Nanobody variants against a DUF4164 protein from Labrys

The target was a DUF4164 domain-containing protein from Labrys, possibly a single domain of it. The site was a helical surface where acidic side chains lie beside small and hydrophobic ones.

Target sequence: MTQPISSQDLLTRRLRLVAGLSALNEQALKLTQVIAGVDMEVLRLELALKQAPAEGELARELRCDLQAMRESADVTAGRQRECAGRIETAEQEIEELDRLLRQAVEREGRAP

Starting nanobody (VHH) sequence: QVQLVESGGGLVQPGGSLRLSCAASGFTFSDHRMNWVRQPPGKGLEWVSDISPDGSDTTYADSVEGRFTIIRDNDKKMVYLQMTSLKTEDTAVYYCARGGSRLTAFLVIQNAGYEGQGTQVTVSS

Residues are numbered sequentially along each chain, not by an antibody scheme. All structures and binding outcomes here came from a model, and none was measured. The nanobody met the site through its first binding loop (CDR1, around H32) and its long third loop (CDR3, roughly R98 to Y114). Each step made replacements in the best design so far, initially the starting nanobody.

Step 1. T104->N + L107->W changed the middle of CDR3. T104 had hydrogen-bonded to target E41 and rested on D65, while L107 lay against target E41 and M69. Predicted affinity decreased, and the starting design was retained. The variant could not be placed reliably, so its contacts were unknown. Tryptophan may have been too bulky for the leucine's space.

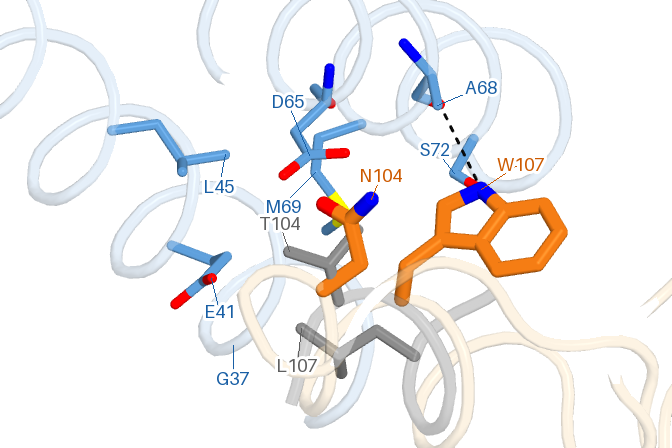
L107->W and T104->N near target E41, D65 and M69, with old side chains in gray, new ones in orange and target residues in blue. Dashes in these pictures mark polar contacts in a single prediction; some don't hold up in repeat predictions, and the text doesn't count them.

Step 2. R98->Y + G99->H altered the start of CDR3, where R98 lay against target A68 and formed a salt bridge with E71, and G99 grazed target D65. The pair lowered predicted affinity and was dropped. No dependable pose emerged. Tyrosine lacks the positive charge that complemented E71, which offered one possible explanation.

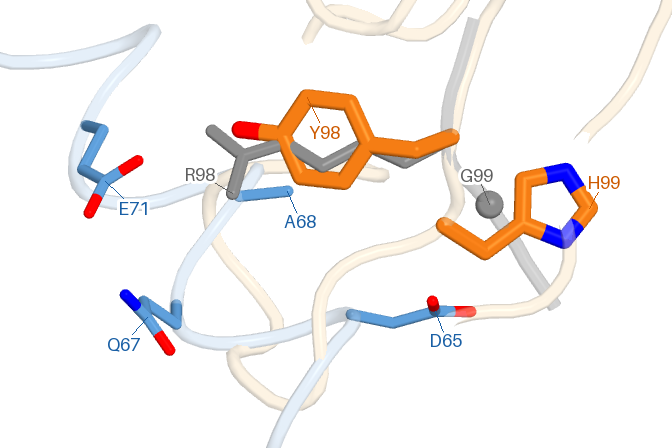
R98->Y and G99->H laid onto the earlier pose, beside target D65, A68 and E71.

Step 3. H32->Q + R98->Y replaced the histidine resting on target C64 and the arginine paired with target E71. Predicted affinity decreased, leaving the starting design in place. The binding geometry was uncertain, but the replacement shared with step 2 cast suspicion on the loss of arginine.

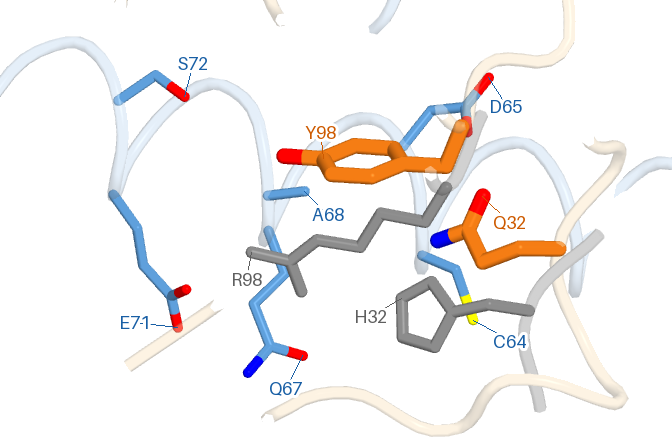
R98->Y and H32->Q with target C64, A68 and E71.

Step 4. H32->I + T104->E + L107->K + V108->N spanned both loops. On the target, H32 had contacted C64, T104 and L107 had shared E41, and V108 had brushed A68, M69 and S72. The set was discarded after a decrease in predicted affinity, with no trustworthy pose. Glutamate at 104 could have been repelled by target E41 and D65, and lysine at 107 may have put a charge where a nonpolar group fitted.

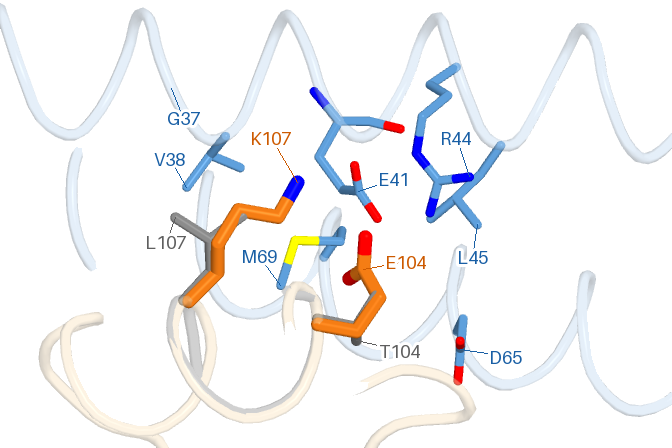
L107->K and T104->E laid onto the earlier pose, near target E41, D65 and M69.

Step 5. R98->L + G99->Y exchanged the arginine that reached target A68 and E71 and the glycine beside target D65. Predicted affinity decreased sharply, and neither replacement was kept. The new contacts could not be established. Leucine cannot form a salt bridge, and a large ring in place of glycine may also have disturbed the loop.

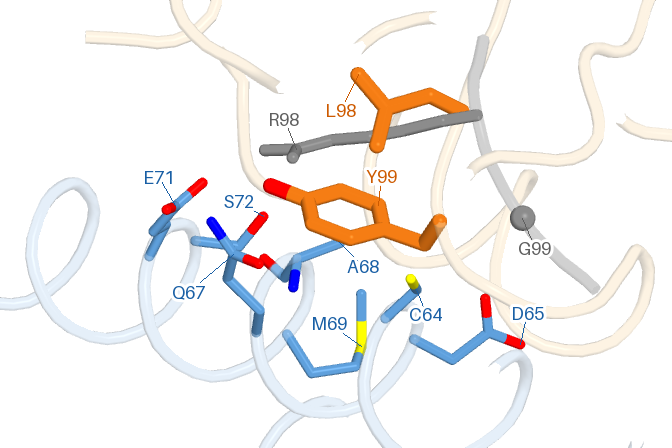
G99->Y and R98->L laid onto the earlier pose, with target D65, A68 and E71.

Step 6. H32->N + G113->L involved the histidine on target C64 and a late CDR3 glycine with no consistent target contact. Predicted affinity increased, making this the best design so far. N32 still rested on C64, and L113 found no steady partner. The smaller amide may have suited the surface around C64, but these contacts did not explain the gain.

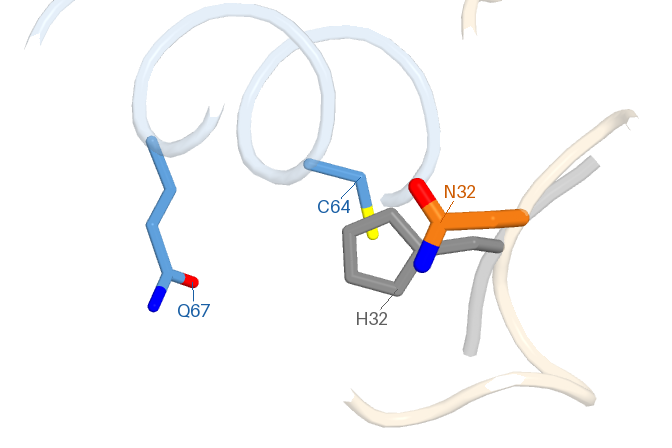
H32->N beside target C64 and Q67.

Step 7. N32->Y + L103->F + T104->W + L107->W introduced aromatic rings at all four positions. N32 had touched target C64, and the other three had gathered around target E41, with L107 also covering G37, V38 and M69. The result was a decrease in predicted affinity, so the step 6 design stayed. No reliable placement was found, perhaps because so many rings could not fit against a helix.

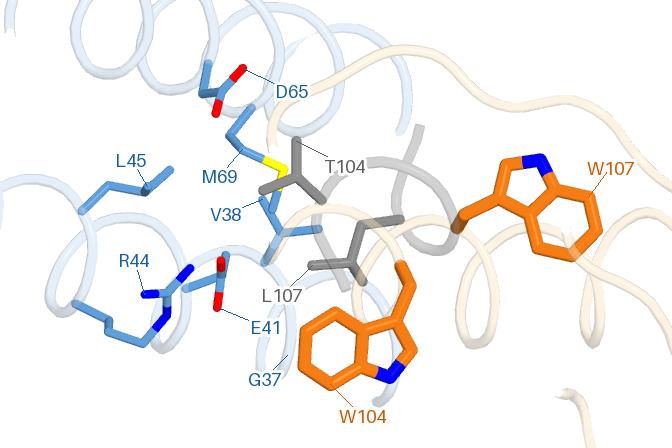
L107->W and T104->W among target G37, V38, E41, D65 and M69.

Step 8. R98->Y + N111->L acted near both ends of CDR3. R98 had paired with target E71, while N111 lay against target V75 and R79 and hydrogen-bonded to T76 and R79. A large decrease in predicted affinity followed, and the variant, whose pose was unresolved, was set aside. Giving up polar interactions at both positions may have been costly, though their shares could not be separated.

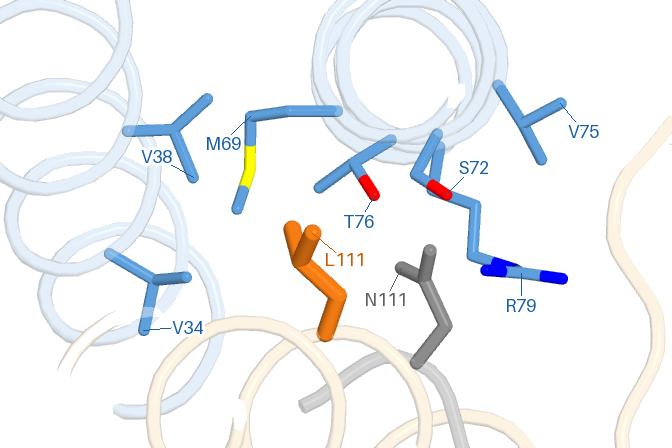
N111->L with target V75, T76 and R79.

Step 9. Q110->F + Y114->I replaced a glutamine lying on target V34 and a tyrosine lying on target L31 and R79. Predicted affinity decreased, and the pair was not carried forward. F110 still met V34, but I114 had no stable contact and the nanobody shifted. Binder R102 gained a salt bridge to target E41, binder L103 moved from E41 to A68 and M69, and binder T104 lost its hold on E41 and D65. The tyrosine may have helped to set the loop's position.

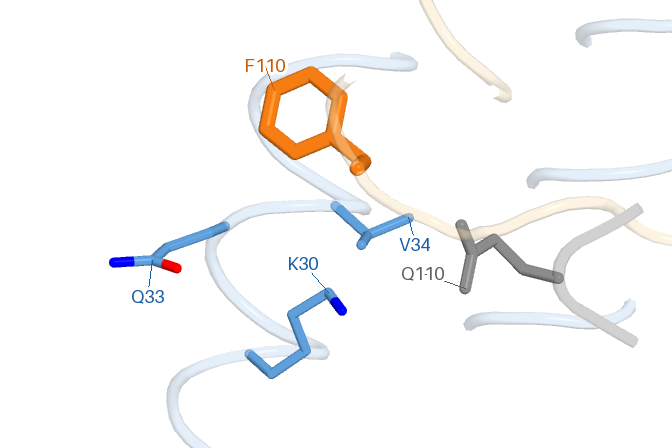
Q110->F near target K30, Q33 and V34, with the old binder laid onto the new pose.

Step 10. D31->S + T104->V + V108->L + N111->A came next. On the target, D31 had leaned on R60, T104 had hydrogen-bonded to E41, V108 had skimmed A68 and M69, and N111 had bonded to T76 and R79. Predicted affinity increased greatly, and all four entered the best design so far. S31 only brushed C64, V104 sat against E41 and D65, L108 settled on A68 and M69, and A111 kept the backbone hydrogen bond to R79. Valine has nearly the shape of threonine, so it may have preserved the fit without the cost of burying a hydroxyl. No single replacement could be credited, but the side-chain hydrogen bonds at 104 and 111 appeared dispensable.

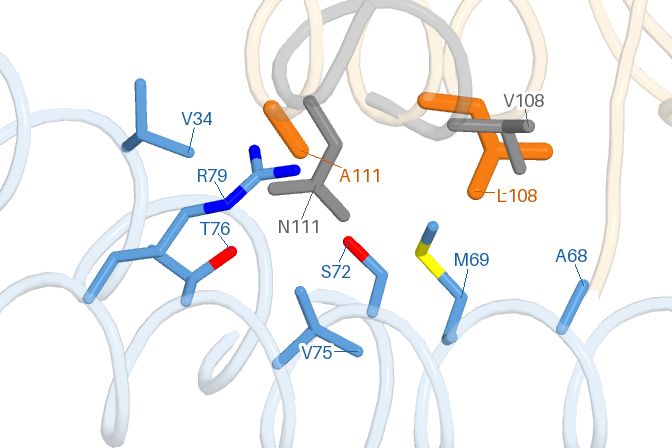
N111->A and V108->L with target A68, M69, T76 and R79.

Step 11. L108->V + L113->G restored two starting residues. L108 had been seated on target A68 and M69, whereas L113 had no regular partner. With an increase in predicted affinity, this became the best design so far. V108 lightly touched target A68, M69 and S72, and G113 grazed target R79. Binder Q110 gained a backbone hydrogen bond to R79, and binder A111 came to rest on S72. The smaller residues plausibly let this stretch lie closer to the helix, which suggested that neither leucine had driven the earlier gains.

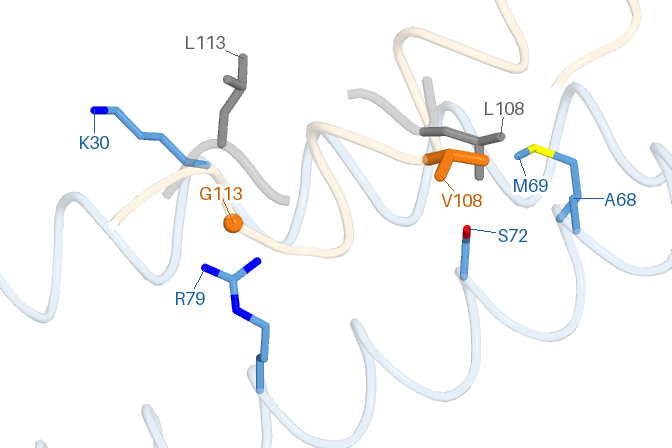
L108->V and L113->G with target A68, M69, S72 and R79.

Step 12. S31->M + G100->S enlarged a serine at the edge of target C64 and a glycine whose backbone hydrogen-bonded to target D65. Predicted affinity was essentially unchanged, so the step 11 design remained. M31 made fuller contact with C64, and S100 kept the backbone bond while pressing on target E61. Binder R33, however, lost its salt bridge to E61, which may have offset the added packing.

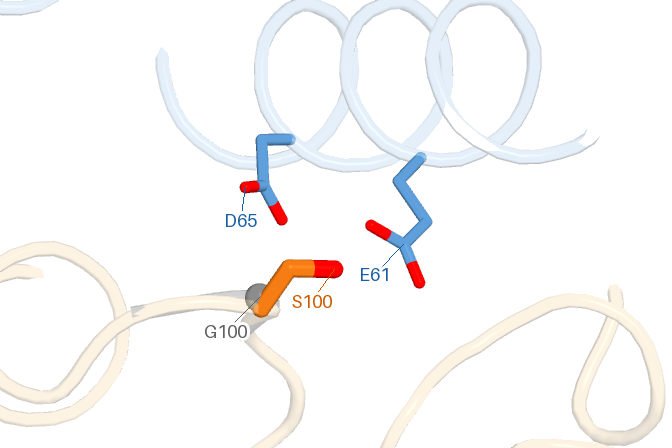
G100->S beside target E61 and D65.

Step 13. S101->R + V104->N changed two residues facing target E41 and D65, the serine loosely and the valine closely. Predicted affinity decreased steeply, and both were rejected. Despite its charge, R101 only grazed target E61. N104 hydrogen-bonded to E41 and lay against it and target M69. That bond may not have repaid the cost of stripping water from an amide, in keeping with step 1, although the arginine could also have been responsible.

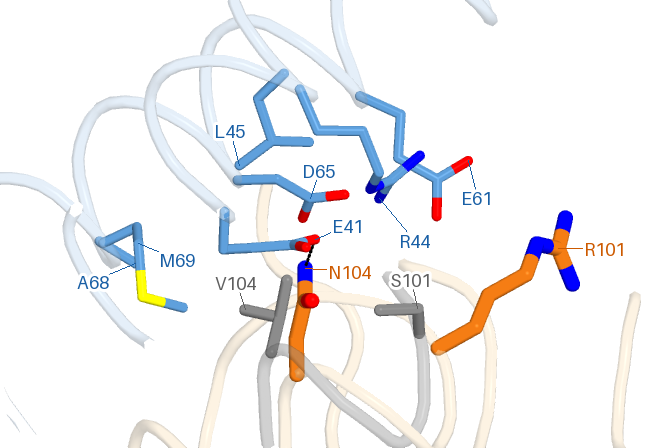
V104->N and S101->R with target E41, E61, D65 and M69.

Step 14. S31->T + R33->Q + R98->L + A111->G reached across the site. On the target, S31 had brushed C64, R33 and R98 had formed salt bridges with E61 and E71 respectively, and A111 had met S72 and R79. This combination greatly decreased predicted affinity and was dropped. It gave no credible pose. Removing both positive charges opposite an acidic helix was a likely cause.

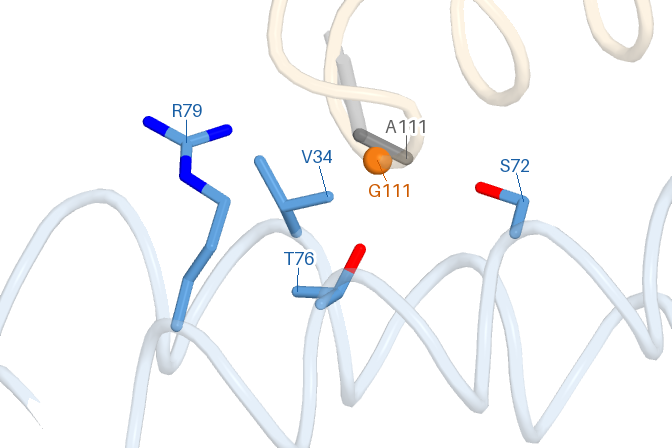
A111->G near target S72, T76 and R79.

Step 15. S101->H + G113->Y put rings at two lightly engaged positions, S101 by target E41 and D65 and G113 by target R79. Predicted affinity decreased markedly, and the step 11 design stood. H101 made only glancing contact with target E41, R44 and D65, Y113 had no lasting contact, and binder Q110 lost its backbone bond to R79. That bond had also been absent with leucine at 113, so glycine may have permitted the loop shape it required.

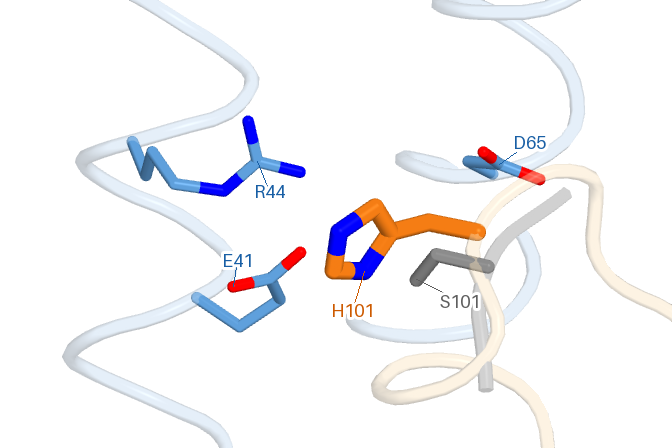
S101->H with target E41, R44 and D65.

Step 16. G99->E + L107->F replaced the glycine next to target D65 and the leucine covering target G37, V38, E41 and M69. The decrease in predicted affinity was large, and the pair was discarded. With the pose in doubt, the cause could only be inferred: glutamate may have been repelled by D65, or the flat ring may have fitted less well than branched leucine.

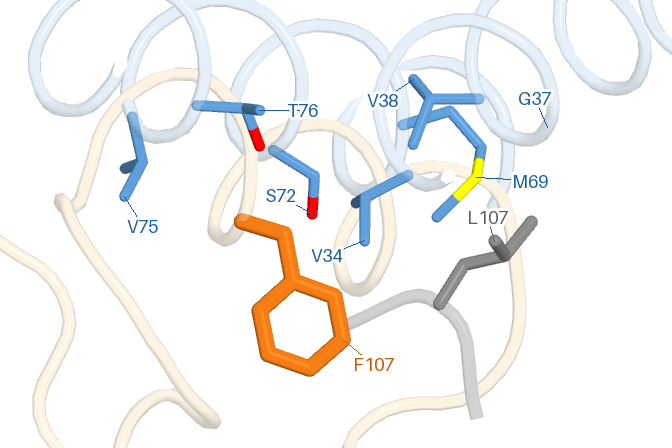
L107->F laid onto the earlier pose, near target G37, V38 and M69.

Step 17. I109->V + Q110->L shortened an isoleucine without steady target contact and replaced the glutamine that met target V34 and R79. Predicted affinity held about level, and the best design so far did not change. V109 remained disengaged, while L110 kept both the V34 contact and the backbone bond to R79. Neither interaction seemed to need the glutamine's side-chain amide.

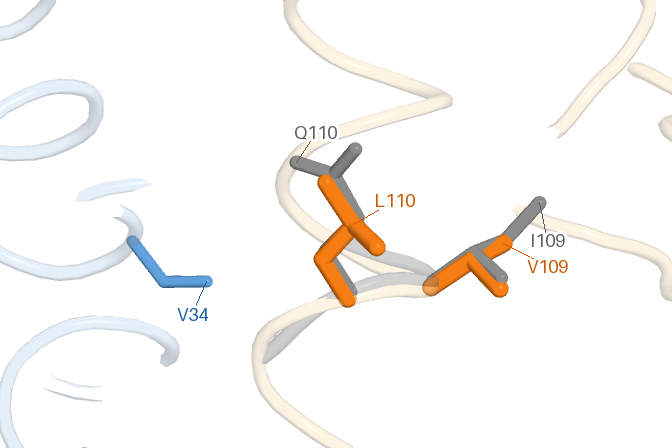
Q110->L and I109->V with target V34.

Step 18. R98->K + G99->E + G100->V + L107->F altered the first three CDR3 residues, which had contacted target A68, E71 and D65, and the leucine over target G37, V38, E41 and M69. Predicted affinity decreased strongly, and the set was not kept. The variant could not be positioned with confidence. Lysine preserved the charge at 98, but the two replacements shared with step 16 could have accounted for the loss, so its own effect stayed unknown.

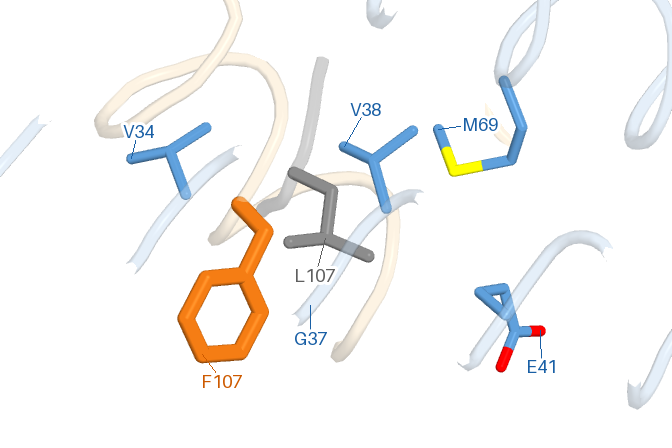
L107->F laid onto the earlier pose, with target G37, V38, E41 and M69.

The step 11 design ranked best overall. It differed from the start by D31->S + H32->N + T104->V + N111->A, and had a confidently modelled interface and much higher predicted affinity.

Final nanobody sequence: QVQLVESGGGLVQPGGSLRLSCAASGFTFSSNRMNWVRQPPGKGLEWVSDISPDGSDTTYADSVEGRFTIIRDNDKKMVYLQMTSLKTEDTAVYYCARGGSRLVAFLVIQAAGYEGQGTQVTVSS

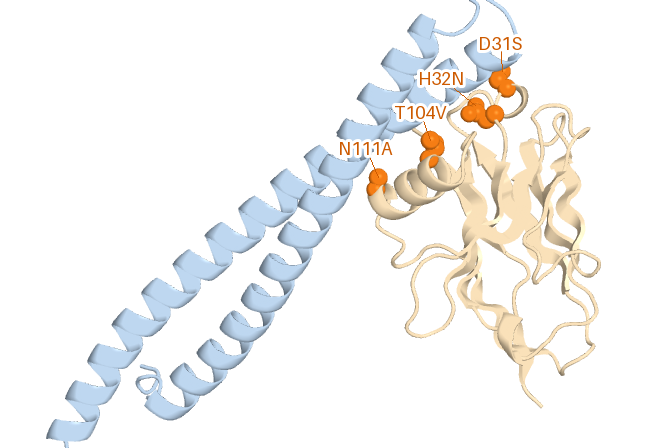
The whole final complex, with the target in pale blue, the binder in pale orange and side chains that differ from the start as orange spheres.

Against this target, the predictions favored arginines at binder positions 33 and 98, paired with target E61 and E71, and medium-sized aliphatic side chains in the middle of CDR3: V104 against target E41 and D65, and L107 over target G37, V38, E41 and M69. A compact N32 covered target C64, and a small A111 fitted against target S72. Backbone hydrogen bonds ran from binder G100 to target D65 and from binder Q110 and A111 to target R79. Position 110 tolerated glutamine or leucine against target V34, and the preferred loop kept small residues at 99, 101, 108 and 113.

The predictions disfavored variants that lost R98 or Y114, put aromatic rings or lysine at 107, placed asparagine, glutamate or tryptophan at 104, or added bulk at 99 or 101 or a ring at 113. Because replacements always came in groups, these preferences remained inferences. Together they pointed to a binder that meets the target's E61 and E71 with positive charge and lays a compact, partly nonpolar loop close along the helices.